The target was UPF0235 protein A3G50_00750 from the Parcubacteria group, with this sequence: MKIFVKAKPNAKEEKVQKIDDNHYLVAVKEPPAQGKANRAIIEALATYFGMSSLRINIISGHISRNKIIVLLRKMSRRDKIS

Its binding site spanned helix, strand and loop residues, with charged side chains flanking a hydrophobic patch. The starting binder was an antibody Fv, numbered here sequentially along each chain: VH: EVQLQQSGPVLVKPGASVKISCKASGYTSSTSVYHWVRQSNGKSLEWIGRIIVGLGDASYKHNFKDKASLTVDKSSSTAYMELHSLTSEDSAVYYCARNMFDYWGQGTTLTVSS VL: QAVVTQESALTTSPGETVTLTCRSSTGAVKTSNFANWVQEKPDHLFTGLIAGTSNRKPGVPARFSGSLIGDKAALTITGAQTEDEAIYFCALFYKNVWVFGGGTKLTVL

The two are predicted to dock like this:
Amino acid sequence: MKIFVKAKPNAKEEKVQKIDDNHYLVAVKEPPAQGKANRAIIEALATYFGMSSLRINIISGHISRNKIIVLLRKMSRRDKIS
Amino acid sequence: EVQLQQSGPVLVKPGASVKISCKASGYTSSTSVYHWVRQSNGKSLEWIGRIIVGLGDASYKHNFKDKASLTVDKSSSTAYMELHSLTSEDSAVYYCARNMFDYWGQGTTLTVSS
Amino acid sequence: QAVVTQESALTTSPGETVTLTCRSSTGAVKTSNFANWVQEKPDHLFTGLIAGTSNRKPGVPARFSGSLIGDKAALTITGAQTEDEAIYFCALFYKNVWVFGGGTKLTVL
Repeated sequence: MKIFVKAKPNAKEEKVQKIDDNHYLVAVKEPPAQGKANRAIIEALATYFGMSSLRINIISGHISRNKIIVLLRKMSRRDKIS
Repeated sequence: EVQLQQSGPVLVKPGASVKISCKASGYTSSTSVYHWVRQSNGKSLEWIGRIIVGLGDASYKHNFKDKASLTVDKSSSTAYMELHSLTSEDSAVYYCARNMFDYWGQGTTLTVSS
Repeated sequence: QAVVTQESALTTSPGETVTLTCRSSTGAVKTSNFANWVQEKPDHLFTGLIAGTSNRKPGVPARFSGSLIGDKAALTITGAQTEDEAIYFCALFYKNVWVFGGGTKLTVL
């Protein structure tokens, strides 16, 4: 499942705001340098959706404020065997 | 503004199963999350689980894993909770809530009595 | 099992500032616990007030604010009104589960 994130690093407070069906504003306190903001964005989204951060991947915009992020489906018992 | 309309009150005997519905008044997006919560005799709220529409998988509090089954029908904007092997201890008011608990259904009273 | 603890009851007066607290048995409440505040009014009317520690929902009066104070999550009502008489629940997120507090009955006299 794909979502579009506008990142706001160096914010005073953490915030996850749903803008529309698949667009999110994510503010984090961490600076944009060296992946710090990206890790914080993933953790904020993991909390927002109530899922493991391991299922949340930035697929585009690693160095951009405009990011494309994929939320991965939880692997079923059947999928693990196959 | 979103309204969540739940199915009506249910009276059943021990051992039964029931399915409670929660219909949203508008379009349900793939990123929508439906939570289920119960309140017993005016006590604290118990979180049962949640389902993320676009992912189709549910997550449950451990003690509800074998009690509840969550599904969602995106085309009808309706979330469902099936409760299994009911006992009198399951008598409560059951609520659905959307996303970060911002909108709540009116509740569904479940009475399990012999 | 994590336990979320709230004051059982608080009394305030119109125009006063009151703060409700939400304590975690696992330690200090952090932003990762994604503290939520929910109001229950008579006739089982539940509505969300605050999500993610401090994010007020659209349409919620500005007198309601959320924060972390010390080791607790807090809901502050600045200038309480008679219609604020209700039960207030907090919920904290722990990995994959939400845990609700026992609720605080706020009386406004």

Initially, heavy-chain CDR1 met target Lys18, Asp21 and Tyr24, CDR2 reached Met1, Phe49 and Arg55, and CDR3 rested on Tyr48. The light chain contacted target Glu13, Lys15, Thr47 and nearby residues. All structures, gains and losses described here were computed rather than measured.

The first design made heavy-chain Ser30Pro, at a CDR1 serine that grazed target Met1. It was predicted to be very harmful, leaving the starting antibody as the current lead. No reliable pose emerged, though proline may have constrained the loop unfavorably.

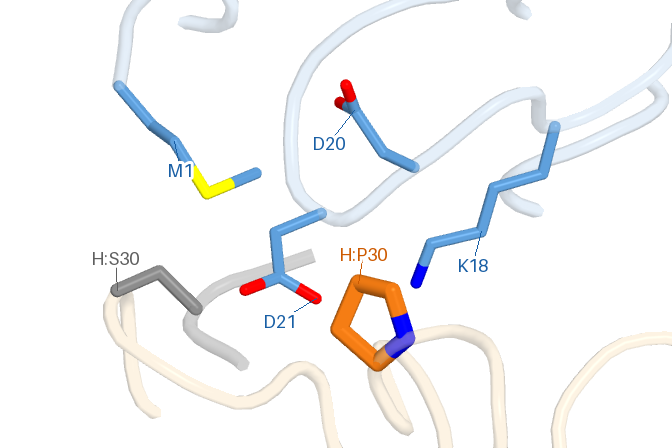
Heavy-chain Ser30Pro overlaid on the earlier pose, with the old side chain gray, the new one orange, and target Met1, Lys18, Asp20 and Asp21 blue. These views use one predicted model apiece and draw its polar contacts as dashes; the description keeps to bonds found in a majority of the models.

Heavy-chain Met100Leu and light-chain Phe93Trp changed both CDR3 loops, where methionine touched target Tyr48 and phenylalanine touched Thr47 and Gly50. The pair was predicted to be helpful and became the current lead. Both residues kept their partners, suggesting a better hydrophobic fit from either or both.

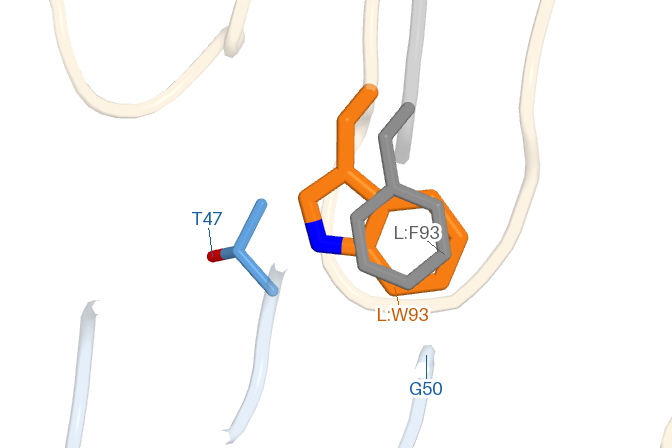
Light-chain Phe93Trp beside target Thr47 and Gly50.

In heavy-chain Ser30Ile/Arg50Ser/Ala58Ser, the original serine grazed target Met1, the arginine hydrogen-bonded to the Phe49 and Gly50 backbone, and the alanine's backbone bonded to Lys74. This was predicted to be very harmful. Without a dependable pose, the cause remained unclear.

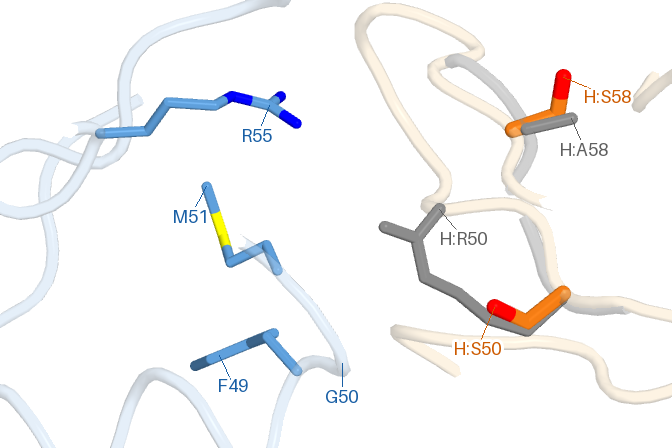
Heavy-chain Arg50Ser/Ala58Ser overlaid on the earlier pose, near target Phe49, Gly50 and Arg55.

Heavy-chain Arg50Ser alone replaced that backbone-binding CDR2 arginine, which also lay near the like-charged target Arg55. The prediction was harmful. Serine made no lasting contact, although heavy-chain Ile52 gained target Met51. The lost hydrogen bonds probably outweighed any relief from repulsion.

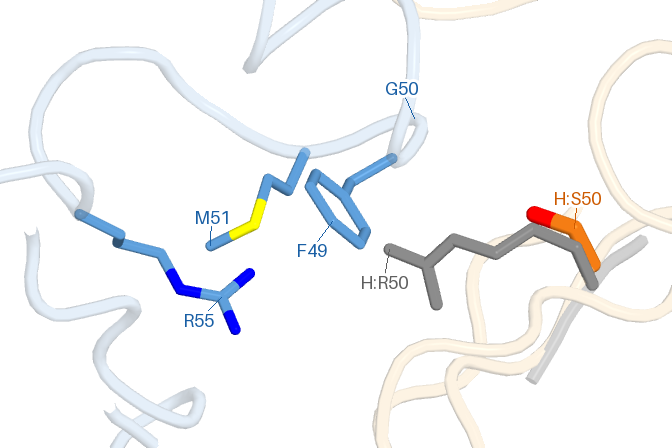
Heavy-chain Arg50Ser with target Phe49, Gly50, Met51 and Arg55.

Heavy-chain Ser32Asp altered a CDR1 serine that scarcely reached target Lys18. Predicted to be helpful, it joined the current lead. Aspartate formed a salt bridge with that lysine, and heavy-chain Tyr27 gained a hydrogen bond to target Asp21. Pairing opposite charges was the likely benefit.

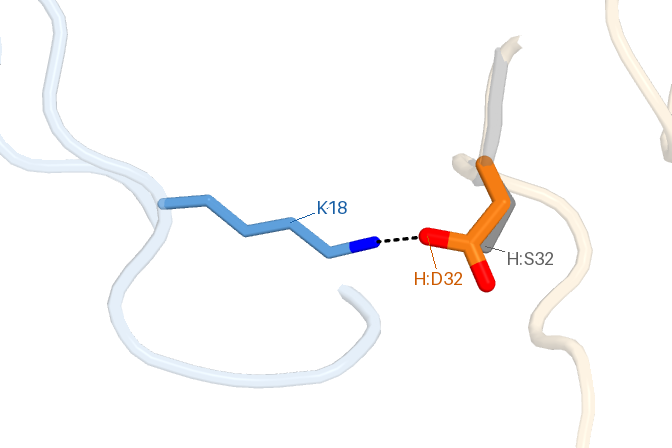
Heavy-chain Ser32Asp beside target Lys18.

Next came heavy-chain Thr31Glu/Asn99Ser with light-chain Ser54Arg. Threonine had hydrogen-bonded to target Lys18, Asp21 and Tyr24, asparagine had brushed Lys18 and Tyr48, and serine had bonded to Glu13. The combination was predicted to be harmful. The new serine packed against target Tyr48, but glutamate and arginine made only glancing contacts. New bonds from neighboring CDR1 residues apparently could not replace those lost.

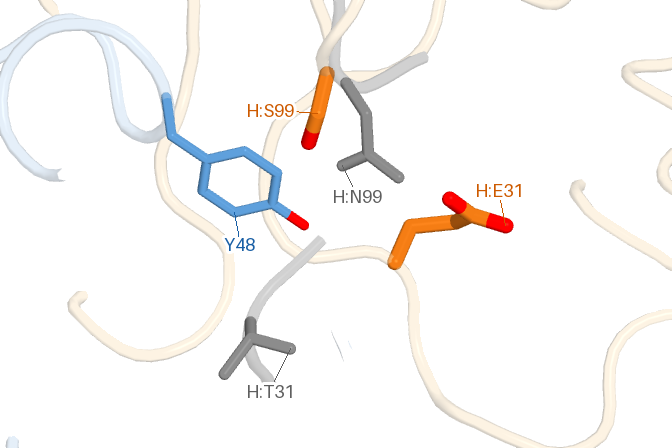
Heavy-chain Thr31Glu/Asn99Ser near target Tyr48, with the old binder overlaid on the new pose.

Heavy-chain Leu55Trp accompanied light-chain Phe34Leu/Asn55Tyr. Leucine had contacted target Met1 and Arg73, phenylalanine Thr47, and asparagine Glu14 and Lys15. The predicted effect was very harmful. Tryptophan added target Leu71 and Leu72, but hydrogen bonds to Arg73 and the Glu14 backbone vanished, as did heavy-chain Thr31's packing against target Tyr24. Broader contact may have come at the cost of precise fit.

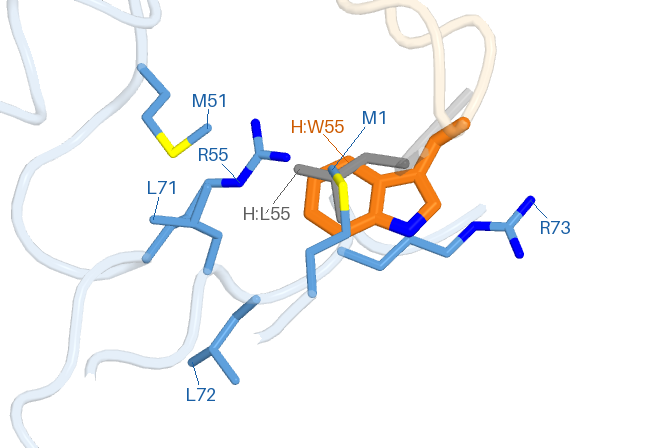
Heavy-chain Leu55Trp among target Met1, Leu71, Leu72 and Arg73.

Heavy-chain Ile52Leu/Asp57Leu and light-chain Phe34Trp replaced residues that, respectively, touched target Phe49, formed a salt bridge with Arg55 and rested on Thr47. Together they were predicted to be harmful. Packing expanded, with tryptophan also reaching target Glu14, Val16 and Ala44, but leucine could not pair with Arg55's charge, a plausible cause.

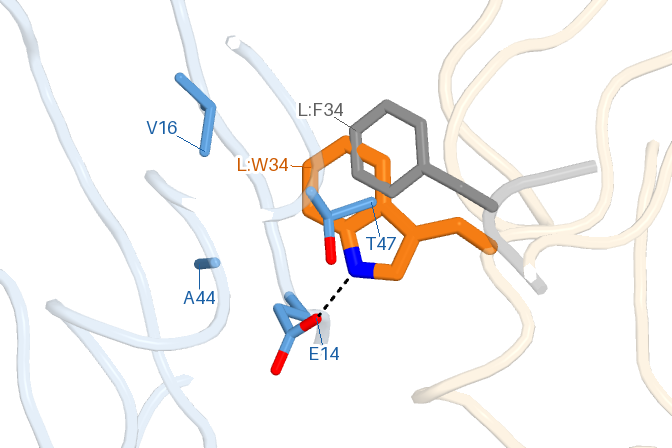
Light-chain Phe34Trp with target Glu14, Val16, Ala44 and Thr47.

Before heavy-chain Ser29Trp/Leu55Ile, serine bonded to target Lys18 and touched Asp21, while leucine touched Met1 and bonded through its backbone to Arg73. This design was predicted to be harmful. Isoleucine preserved leucine's contacts, but tryptophan only skimmed target Asp21, which lost heavy-chain Tyr27 and gained heavy-chain Ser30 as a partner. The bulky ring may have displaced CDR1.

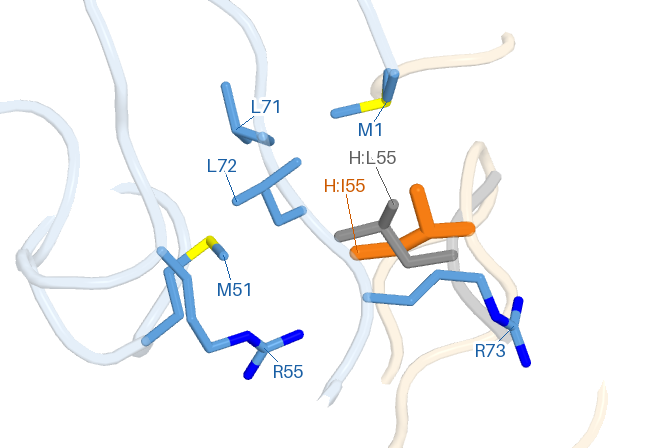
Heavy-chain Leu55Ile near target Met1, Leu71 and Arg73.

Heavy-chain Ser30Arg/Leu55Val changed two residues beside target Met1, the leucine also bonding to Arg73. It was predicted to be very harmful. The new arginine's backbone bonded to target Asp21, while valine packed against Met1 and Arg73 without the hydrogen bond. These modest shifts did not explain so large a loss.

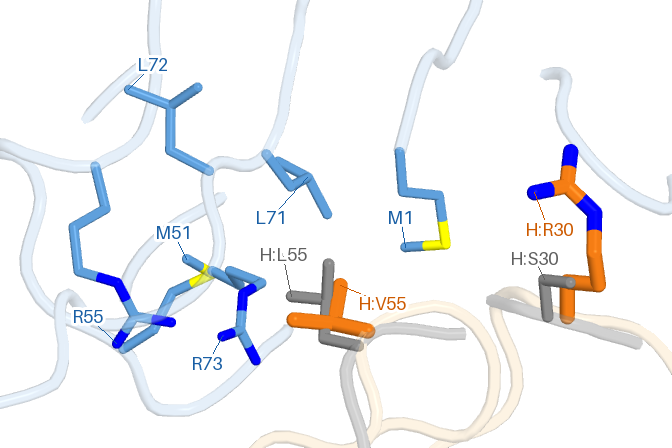
Heavy-chain Ser30Arg/Leu55Val with target Met1, Leu71 and Arg73.

Heavy-chain Gly56Glu/Ala58Thr in CDR2 and light-chain Asn96Arg in CDR3 involved positions with no stable target contact in the current lead. The set was predicted to be helpful and was carried forward. Only threonine engaged the target, through a backbone hydrogen bond to Lys74, so the benefit may have involved loop shape.

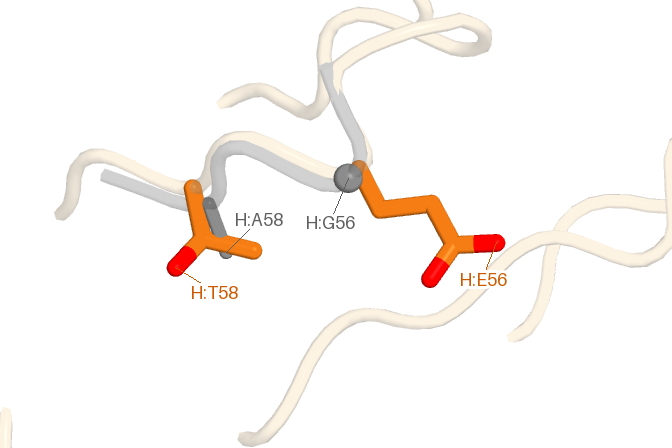
Heavy-chain Gly56Glu/Ala58Thr, with no target residue close enough to draw.

Heavy-chain Thr28Phe/Ser29Gly came with light-chain Ser32Lys/Tyr94His. Of the old residues, only heavy-chain Ser29 had steady partners, target Lys18 and Asp21. The prediction was helpful, making this the current lead. Glycine merely brushed target Asp21 and lysine brushed Thr47, but heavy-chain Ser30 and Thr31 gained hydrogen bonds to that aspartate. Glycine perhaps let CDR1 settle closer, though its effect was not isolated.

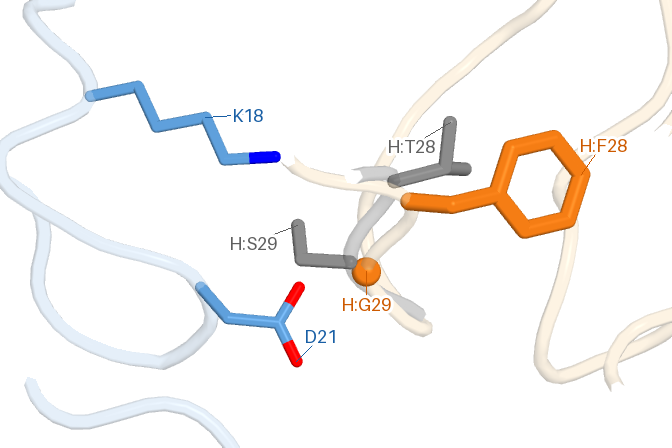
Heavy-chain Thr28Phe/Ser29Gly near target Lys18 and Asp21.

Heavy-chain Asp32Gln/Asp57Tyr exchanged the aspartates paired with target Lys18 and Arg55 for neutral residues. This was predicted to be very harmful. The complex could not be modelled confidently, possibly because both salt bridges were removed at once.

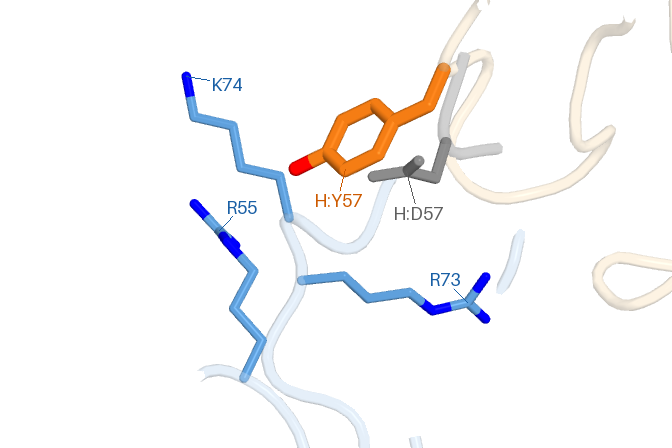
Heavy-chain Asp57Tyr with target Arg55, Arg73 and Lys74.

Another design combined heavy-chain Tyr27His/Thr31Trp with light-chain Phe34Tyr. Tyrosine had touched target Asp21, threonine had bonded to Lys18, Asp21 and Tyr24, and phenylalanine had touched Val16 and Thr47. It was predicted to be very harmful. Histidine bonded to target Asp21, and the new tyrosine met Glu14 and Thr47. Tryptophan spread as far as target Ile3 and Leu71 but lost most of threonine's hydrogen bonds, probably a poor exchange.

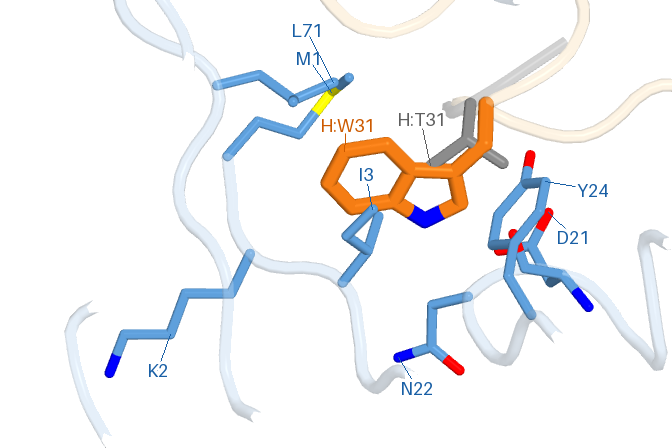
Heavy-chain Thr31Trp among target Met1, Ile3, Asp21, Tyr24 and Leu71.

Heavy-chain Asp57Gly removed the CDR2 side chain that paired with target Arg55 and lay against Lys74. The mutation was predicted to be harmful. Glycine held neither contact, and heavy-chain Thr58 lost its bond to target Lys74, suggesting that aspartate supplied both charge and local support.

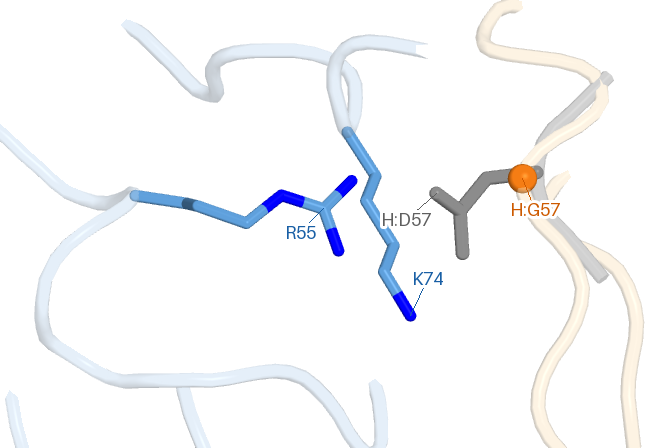
Heavy-chain Asp57Gly beside target Arg55 and Lys74.

Heavy-chain Leu55Pro/Asn99Lys replaced a leucine resting on target Met1 and Arg73 and an asparagine grazing Lys18 and Tyr48. The pair was predicted to be very harmful, and its pose was uncertain. Proline may have distorted CDR2, or lysine may have repelled target Lys18.

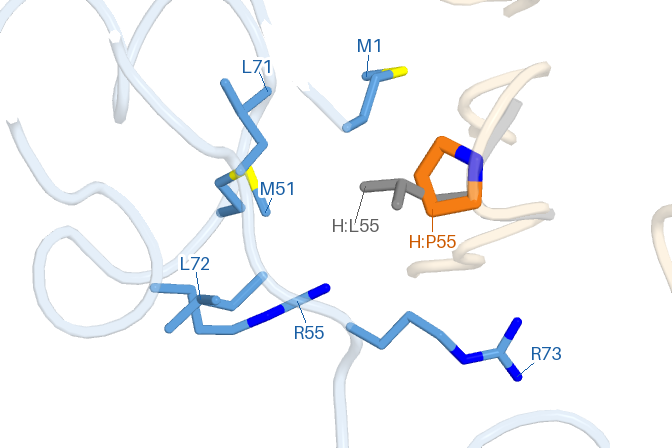
Heavy-chain Leu55Pro overlaid on the earlier pose, near target Met1 and Arg73.

Heavy-chain Arg50Asn revisited the arginine bonded to the backbone of target Phe49 and Gly50. It was predicted to be harmful. Asparagine hardly reached either residue, although its CDR2 neighbors gained packing. Like serine, it was probably too short to keep those bonds.

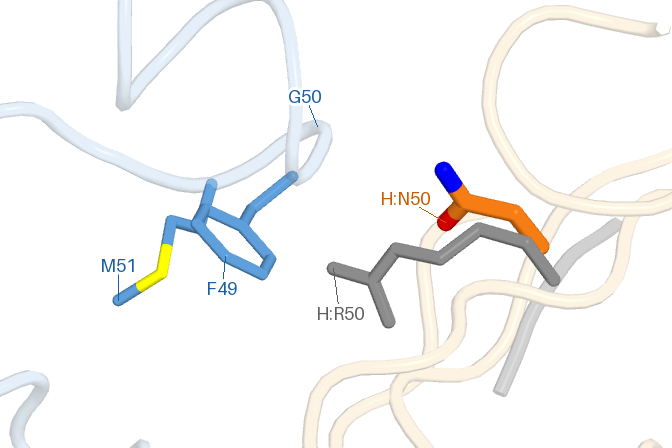
Heavy-chain Arg50Asn with target Phe49, Gly50 and Met51.

The best design overall carried heavy-chain Thr28Phe/Ser29Gly/Ser32Asp/Gly56Glu/Ala58Thr/Met100Leu and light-chain Ser32Lys/Phe93Trp/Tyr94His/Asn96Arg. It was predicted to be far better than the start, with a confidently modelled interface: VH: EVQLQQSGPVLVKPGASVKISCKASGYFGSTDVYHWVRQSNGKSLEWIGRIIVGLEDTSYKHNFKDKASLTVDKSSSTAYMELHSLTSEDSAVYYCARNLFDYWGQGTTLTVSS VL: QAVVTQESALTTSPGETVTLTCRSSTGAVKTKNFANWVQEKPDHLFTGLIAGTSNRKPGVPARFSGSLIGDKAALTITGAQTEDEAIYFCALWHKRVWVFGGGTKLTVL

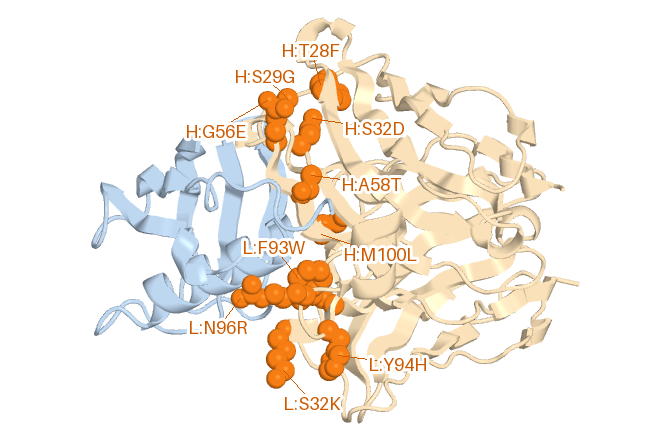
The final complex, with the target pale blue, the binder pale orange and the mutated side chains as orange spheres.

The predictions favored a binder anchored by well-placed polar groups. On the heavy chain, these were acidic Asp32 and Asp57 facing target Lys18 and Arg55, a small hydrogen-bonding Thr31 among target Lys18, Asp21 and Tyr24, and a long Arg50 reaching the target backbone at Phe49 and Gly50. Hydrophobic packing came from heavy-chain Leu55 on target Met1, heavy-chain Leu100 on target Tyr48, and light-chain Phe34 and Trp93 around target Thr47.

The predictions disfavored shortening heavy-chain Arg50, removing the charge of heavy-chain Asp57 and placing proline at heavy-chain position 30. Designs with other replacements at heavy-chain 30 or 55, or larger residues at heavy-chain 29 or 31, also fared worse, though those mutations never came alone. Extra packing generally did not appear to repay the loss of a salt bridge or a hydrogen-bond network.